Researcher: The target is a bacterial peptidase S9 prolyl oligopeptidase catalytic domain-containing protein.

Target sequence: MEINISELNFFEEVEGKKIEYSMVETWDGLYTPVAIRKPSGEGPFPIVLMAAGNGGEGLPWLMDAVRNRAYTMDRLVDAGFACAWLRYRTEVELGYNNGGTMVRDMRQGREMFNRSPLEYEDEIAIIEFFKNKTWVDPNKIGVVGMSHGGEMALKIVSEYHGLAAAVASEPASHEYLALMPDETAFVNEDTGLRNIEEMQMAEVDKVRKRIDMDIARERIKGIKTPVLVMGRDEDHLQGIFRTSFDLLDEAGKNVEWVSYDHDYHGYVFPIKGDDGKYILNDVQIKAIDHVISWLGIKFTQA

Starting minibinder: MRERRVEKLREVRDLAESFSDEEFARFLLPENGGGPTDEQLDEAVERMRPIAGDDEELLAAAVVSLFLHARRRARR

The two are predicted to dock like this:
């Protein structure tokens, strides 16, 4: 017996807020989930899609996120945007460990299982899904991507022009910038992974020496969408974030850069602590205020 | 280029849907999250090469897609 998951659509009330869950059909007939919030009123609304980093289990991750990672979602809805969390197809079908193993293999040596081309096609399918909703303004769709999601935002705007704005926050742009393998990194024979977490890419000059500039610049040429690139001042990958901005700027793209002094990766998507309150400081509030303001300006100009 | 990629991913879907039960079983991943065996990877690459040609990024996406379609077919 086959359950038609494409017809699975349900609602939940979380802390007085109506959440809609939908399974979005991919271009090749699989499904990936979204969790949707709308502001009050009839629309059509602008919409902001939120893409976090790796490490989830599809729909269960979204259900947790609308409870425990919803600060930025709440702020966007209060400002009049619809918004949605999205997850990645491999997490739905393969689970985190299987998808993570395949992703790590590709990220660490240009091994087979690079899931990136598959996943940004899925995000494009999600964008088109929302463009077909009568309550969405199809000219005012944006993305806020963090880490892996930030790299995906850059990949999307390089080949697809249906977004009005894209925020690449702390983008883990190793693959997008065509980072050449670190030949000194050892593959752990038990896991199949290189020691990528110890890679120190804080300095722009070192990053530029290790990327294939011809490939990176060719990818960047396709960008027509305004982009905000966000860094974290002391991130061990700050050179990757800044190089992403520098190369877009050098290519004459509509790109802006901000960077914040914050202790943790992922500051744009605050999480709740054990006491049920968001772990949130003034730096994060300023960063999130800036994102919302920037998106509002770009949506008005669309 | 995107249009060609989407077309090729649909070819992977169609191939996976055409599998006999014996072929299908070879591309099922373990439920314990262990990932593909080396034999599964080698066969997936061999089967996906005609679809992907010399595009290594597309080959990687096609291999992942093959296992995804097999897992989906197995889950009712």
């Amino acid at each position: 017996m086959e359950i038609n998951i494409s017809e699975l659509n349900f609602f939940e009330e979380v802390e007085g807020k109506k959440i809609e869950y939908s399974m979005v059909e991919t271009w090749d007939g699989l499904y990936t989930p979204v969790a949707i919030r709308k502001p009050s009123g009839e629309g059509p609304f602008p919409i902001v899609l939120m893409a976090a980093g790796n490490g989830g289990e599809g729909l269960p991750w979204l259900m947790d996120a609308v409870r425990n990672r919803a600060y930025t979602m709440d702020r966007l809805v209060d400002a009049g945007f619809a918004c949605a969390w999205l997850r990645y197809r491999t997490e739905v079908e393969l689970g985190y460990n299987n998808g993570g193993t395949m992703v790590r293999d590709m990220r660490q040596g240009r091994e087979m299982f690079n899931r990136s081309p598959l996943e940004y096609e899925d995000e494009i399918a999600i964008i088109e899904f929302f463009k077909n909703k009568t309550w969405v303004d199809p000219n005012k769709i944006g993305v806020v991507g963090m880490s892996h999601g930030g790299e995906m935002a850059l990949k999307i705007v390089s080949e697809y022009h249906g977004l009005a704005a894209a925020v690449a926050s702390e983008p883990a742009s190793h693959e997008y910038l065509a980072l050449m393998p670190d030949e000194t990194a050892f593959v752990n024979e038990d896991t199949g992974l290189r020691n990528i977490e110890e890679m120190q890419m804080a300095e722009v000059d070192k990053v530029r020496k290790r990327i294939d500039m011809d490939i990176a610049r060719e990818r960047i040429k396709g960008i027509k969408t305004p982009v905000l690139v966000m860094g974290r001042d002391e991130d061990h990958l700050q050179g990757i974030f800044r190089t992403s901005f520098d190369l877009l700027d050098e290519a004459g793209k509509n790109v802006e850069w901000v960077s914040y002094d914050h202790d943790y990766h992922g500051y744009v998507f605050p999480i709740k602590g054990d006491d049920g309150k968001y772990i949130l400081n003034d730096v994060q509030i300023k960063a999130i205020d800036h994102v919302i303001s920037w998106l509002g300006i770009k949506f008005t100009q669309a | 280029m995107r249009e060609r990629r989407v077309e090729k991913l649909r070819e992977v879907r169609d191939l996976a849907e055409s599998f006999s039960d014996e072929e299908f079983a070879r591309f099922l991943l373990p439920e314990n999250g262990g990932g593909p065996t080396d034999e599964q990877l080698d066969e997936a690459v061999e089967r996906m090469r005609p679809i992907a040609g010399d595009d290594e990024e597309l080959l990687a996406a096609a291999v992942v897609s093959l296992f995804l379609h097999a897992r989906r077919r197995a889950r009712r």

Modeller: Structures and outcomes are computed, not measured, with each effect reflecting how a predicted interface is rated.

Researcher: What does Phe67→Trp do in the binder's helix 4?

Modeller: Predicted binding is about the same, so the parent sequence keeps Phe67. Phenylalanine has no consistent partner, while the larger indole reaches target Phe113 without any evident benefit.

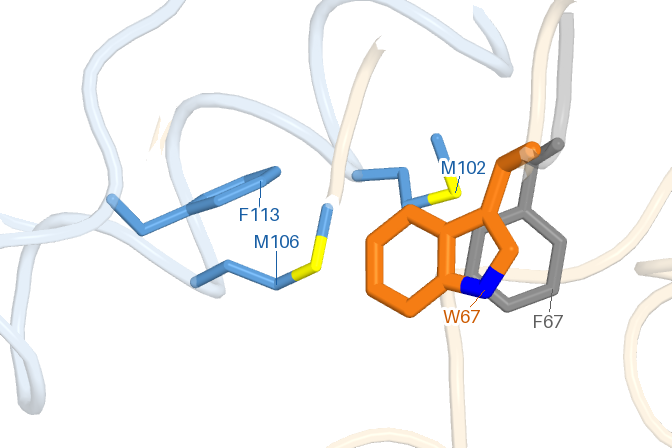
Phe67→Trp is shown with the old side chain gray, the new one orange, and target Met102, Met106 and Phe113 blue. These views use one predicted model apiece and draw its polar contacts as dashes; the text counts only contacts that most of the models share.

Researcher: And His69→Arg, on the same helix?

Modeller: It is predicted to impair binding severely. Histidine hydrogen-bonds to target Asp28 and rests against both it and Leu30. Arginine keeps Leu30 and bonds to the Asp28 backbone, but no longer packs against that residue. The long, flexible side chain may fit less well than the compact ring.

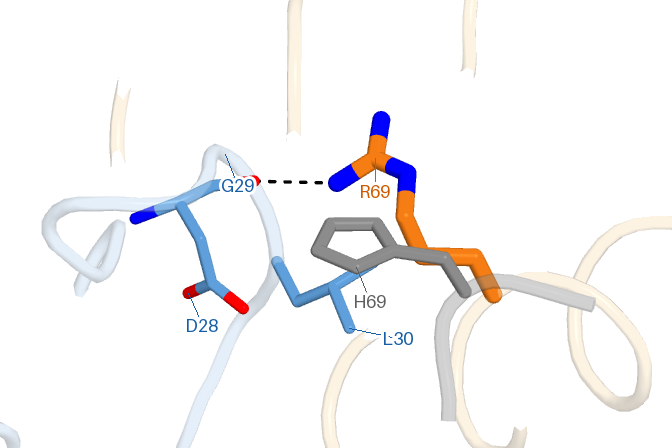
His69→Arg is shown with target Asp28, Gly29 and Leu30.

Researcher: What about Arg13→Tyr in helix 1?

Modeller: This variant is predicted to bind far worse. Arginine only grazes target Trp27 and Asp28, whereas tyrosine presses against Asp28 and Gly29. The binder shifts and its His69 loses the hydrogen bond to target Asp28, suggesting that accommodating the ring costs better contacts elsewhere.

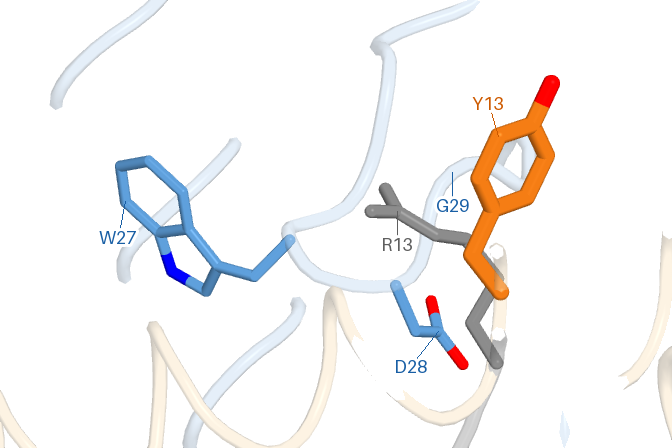
Arg13→Tyr appears beside target Trp27, Asp28 and Gly29.

Researcher: How does His69→Phe fare?

Modeller: The calculation strongly disfavors it. Phenylalanine still lies against target Asp28 and Leu30 but cannot form histidine's hydrogen bond. A ring alone seems insufficient beside this acidic residue.

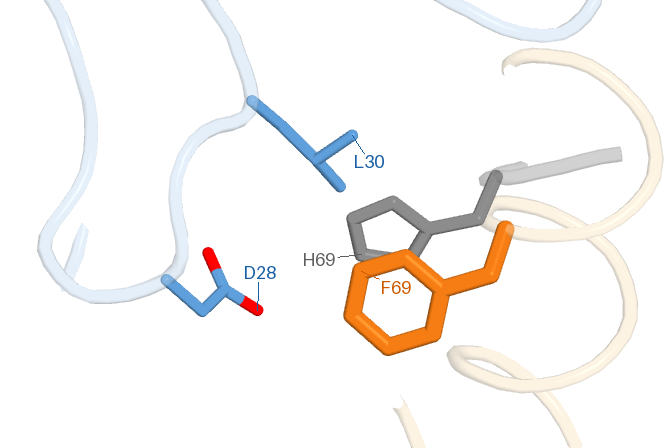
His69→Phe is drawn with target Asp28 and Leu30.

Researcher: What happens with Leu9→Arg in helix 1?

Modeller: Predicted binding is weaker. Leucine touches target Asp28 and Leu118; arginine instead meets Trp27 and forms a salt bridge with Glu121. The binder moves, and its Arg10 and His69 lose hydrogen bonds, which may outweigh the new charge pair.

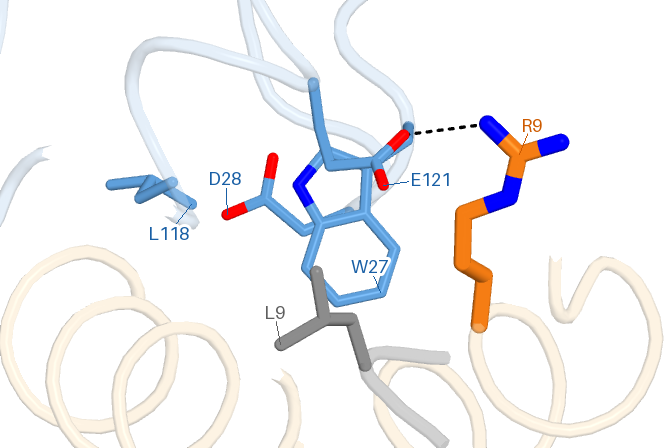
Leu9→Arg is shown among target Trp27, Asp28, Leu118 and Glu121.

Researcher: And Ala60→Asp in helix 4?

Modeller: It is predicted to improve binding and joins the parent sequence. Alanine sits against target Phe113, while aspartate has no lasting partner, so the contacts do not explain the gain.

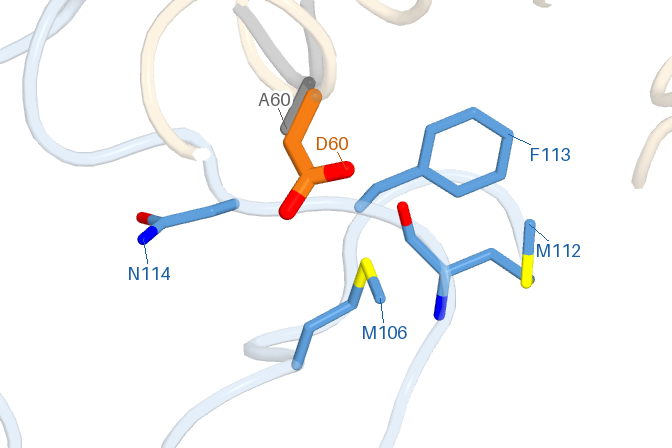
Ala60→Asp appears with target Met106, Met112, Phe113 and Asn114.

Researcher: What about Ser20→Thr/Gly35→Gln, both in binder loops?

Modeller: The pair is predicted to bind better, and both mutations are carried forward. Position 20 makes no regular target contact with either residue. Glycine's backbone hydrogen bond to target Thr101 gives way to glutamine brushing Asn98, and binder Val64 gains contact with target Thr90. Neither mutation can be credited alone.

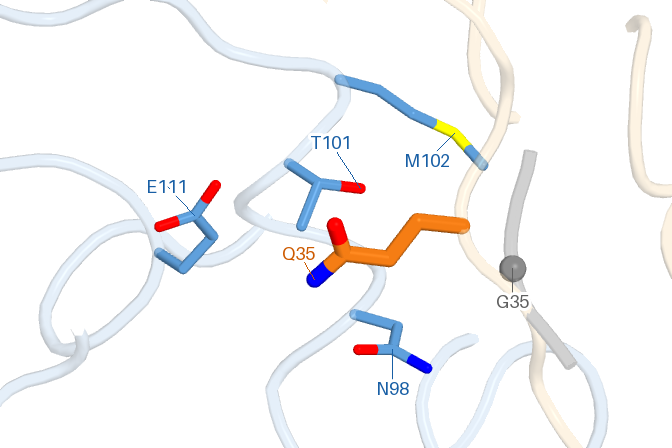
Gly35→Gln is drawn with target Asn98, Thr101, Met102 and Glu111.

Researcher: What does the reversal Asp60→Ala do now?

Modeller: Predicted binding hardly changes, and Asp60 stays. In this background either residue rests against target Val103. Aspartate's earlier advantage apparently depends on the surrounding sequence.

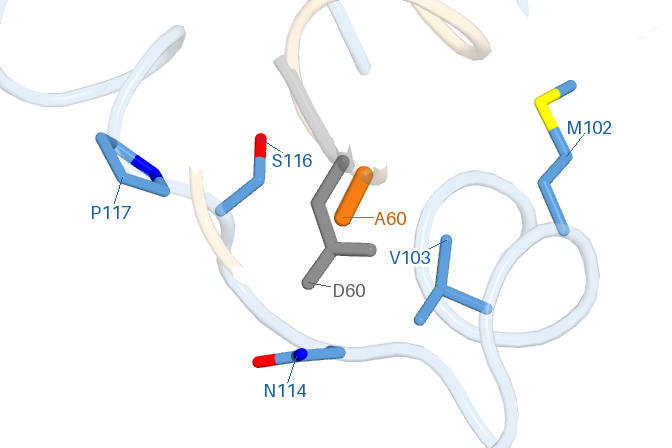
Asp60→Ala is shown with target Met102, Val103, Asn114, Ser116 and Pro117.

Researcher: How does His69→Arg behave in this parent sequence?

Modeller: It is predicted to bind worse here too. Both residues bond to the backbone of target Asp28 and touch Leu30, but with arginine the binder shifts, and its Glu57 and Val64 lose contacts. Histidine's shape probably matters along with its hydrogen bond.

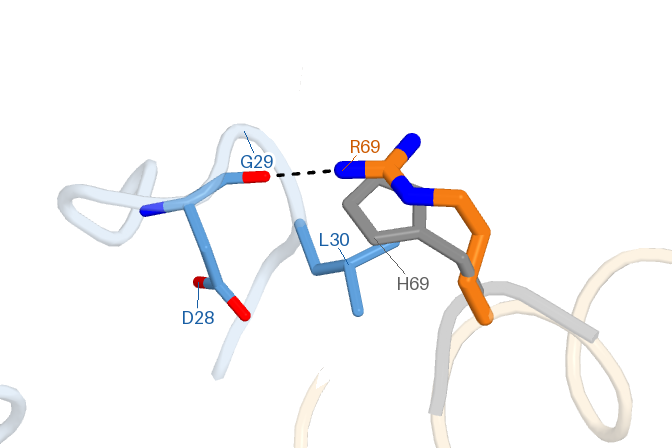
His69→Arg appears beside target Asp28, Gly29 and Leu30.

Researcher: And Gln35→Glu in the loop?

Modeller: The calculation has no real preference, so Gln35 remains. Glutamine skims target Asn98, and glutamate skims Asn98 and Thr191. Such light contact may explain why the added charge matters little.

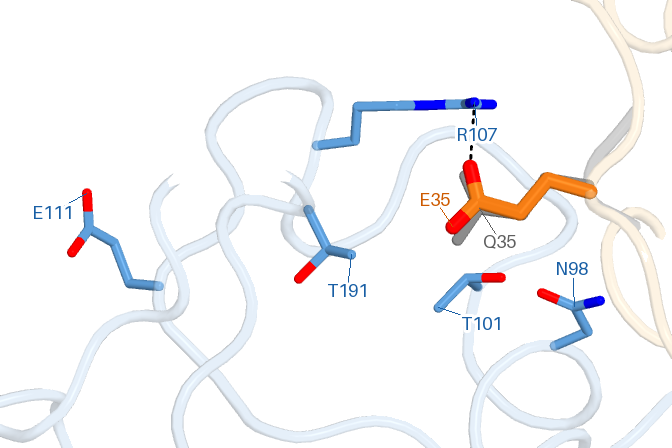
Gln35→Glu is drawn with target Asn98, Thr101, Arg107, Glu111 and Thr191.

Researcher: What about Asp60→Leu?

Modeller: Predicted binding stays level, and the parent sequence is unchanged. As the binder repositions, contact with target Val103 is exchanged for Met106, Arg107 and Ser116. Small, acidic and hydrophobic residues all seem tolerated here.

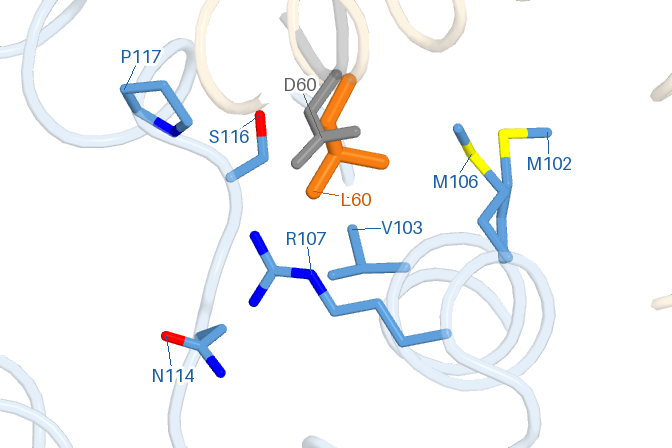
Asp60→Leu is shown with target residues including Val103, Met106, Arg107 and Ser116.

Researcher: How does Val64→Gln in helix 4 fare?

Modeller: Predicted binding is stronger, making this the new parent sequence. Valine contacts target Thr90, Met102, Ser116 and Leu118, while glutamine retains only Ser116. The binder resettles, losing some other contacts but bringing its Arg5, Val12 and Leu68 against target Leu118, Asp28 and Leu30, respectively. The gain may come from that rearrangement more than from the polar amide's own contact.

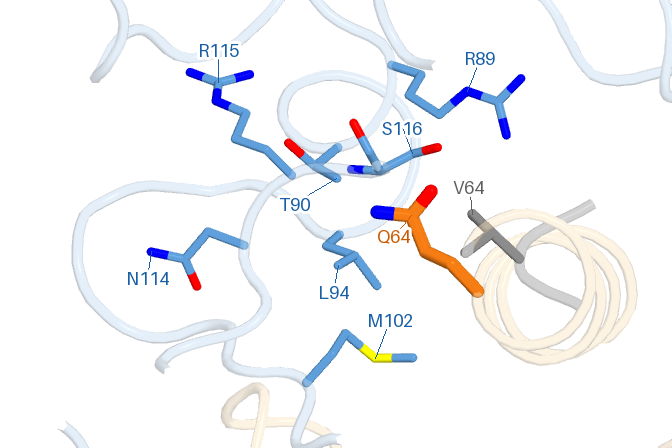
Val64→Gln appears with target residues including Thr90, Leu94, Met102 and Ser116.

Researcher: What does Arg2→Lys do in helix 1?

Modeller: It is predicted to impair binding greatly. Arginine forms a salt bridge with target Glu121 and lies against Ile124, Glu159 and Tyr160; lysine scarcely reaches Glu159. The binder shifts, and its Arg5 also loses a bridge to target Glu121. Since the charge is preserved, arginine's reach and broad guanidinium group probably matter.

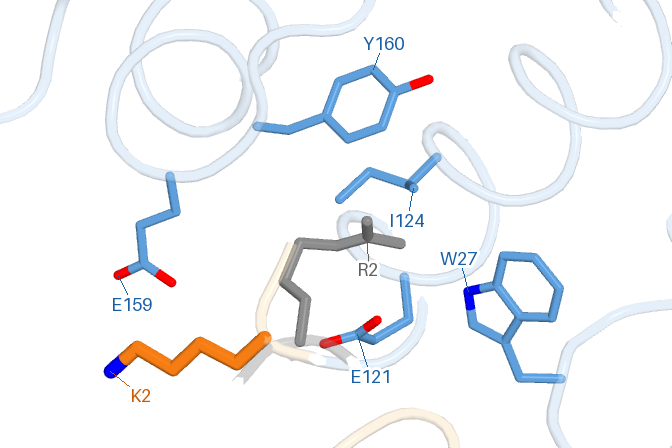
Arg2→Lys is drawn with target Trp27, Glu121, Ile124, Glu159 and Tyr160.

Researcher: And Glu57→Arg in helix 4?

Modeller: The calculation disfavors it. Both residues touch target Pro117, and arginine adds a salt bridge to Glu159. However, the binder moves, its Arg2 loses contact with target Glu159, and its Arg5 loses a hydrogen bond to target Tyr120. The new arginine may compete for an acidic patch that is already occupied.

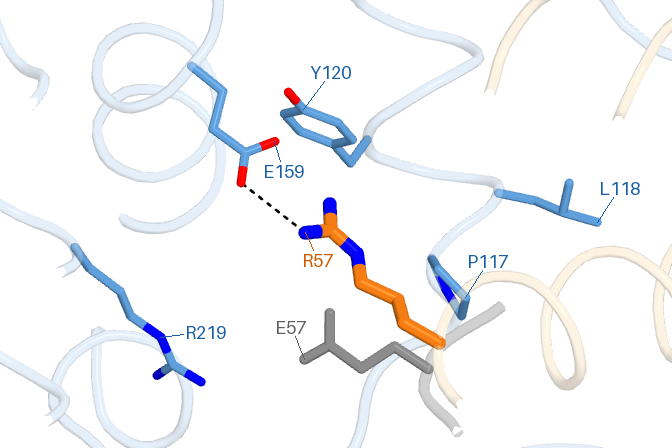
Glu57→Arg is shown with target Pro117, Leu118, Tyr120, Glu159 and Arg219.

Researcher: What about Arg5→Val/Glu57→Met, in helices 1 and 4?

Modeller: Predicted binding is much weaker. Valine still touches target Glu121 but lacks arginine's salt bridges to Glu121 and Glu159 and its hydrogen bond to Tyr120. Position 57 trades target Pro117 for Asn114 as the binder shifts. Losing arginine's polar network is a plausible cause, though the two mutations are not separated.

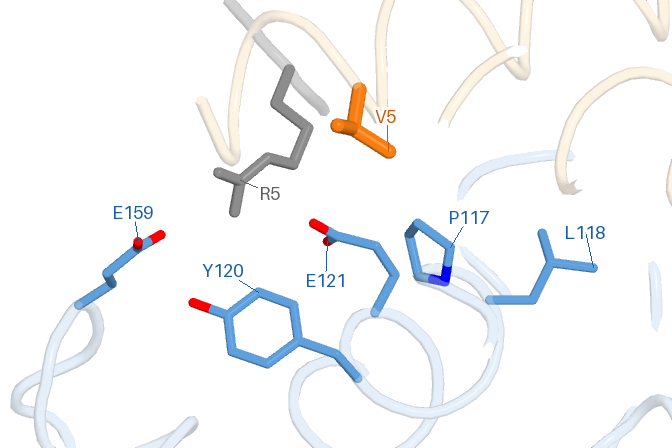
Arg5→Val appears with target Pro117, Leu118, Tyr120, Glu121 and Glu159.

Researcher: Which design is best overall?

Modeller: The one carrying Ser20→Thr/Gly35→Gln/Ala60→Asp/Val64→Gln. It is predicted to bind far better than the start, and its interface is modelled with confidence.

Final sequence: MRERRVEKLREVRDLAESFTDEEFARFLLPENGGQPTDEQLDEAVERMRPIAGDDEELLDAAVQSLFLHARRRARR

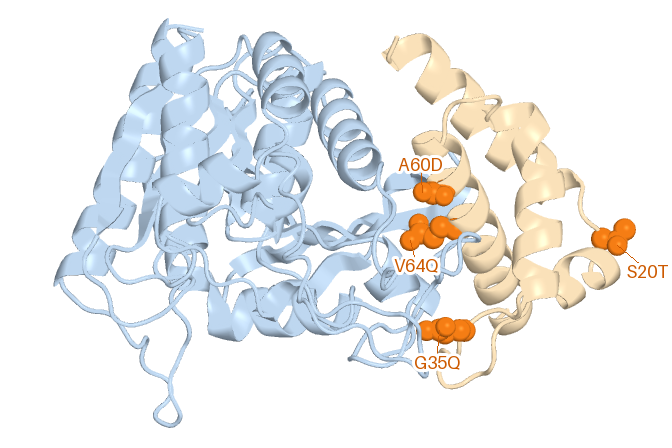
The whole final complex shows the target pale blue, the binder pale orange, and side chains that differ from the start as orange spheres.

Researcher: What does this target want from a binder?

Modeller: The predictions favor an interface carried by helices 1 and 4. On helix 1, they favor arginine at position 2, and probably at 5, facing target Glu121 and Glu159, with leucine at 9 beside target Trp27 and Asp28. On helix 4, they favor a compact, hydrogen-bonding histidine at 69 against target Asp28 and Leu30, and glutamine over valine at 64. Binder Leu68 supplies hydrophobic contact with target Leu30 and Leu94, although no variant tests it. Positions 35 and 60 appear more tolerant.

The calculation disfavors lysine at binder position 2, arginine at 9 or 57, tyrosine at 13, and arginine or phenylalanine at 69. In these predictions, an added salt bridge or aromatic contact tends not to pay when it displaces existing polar contacts.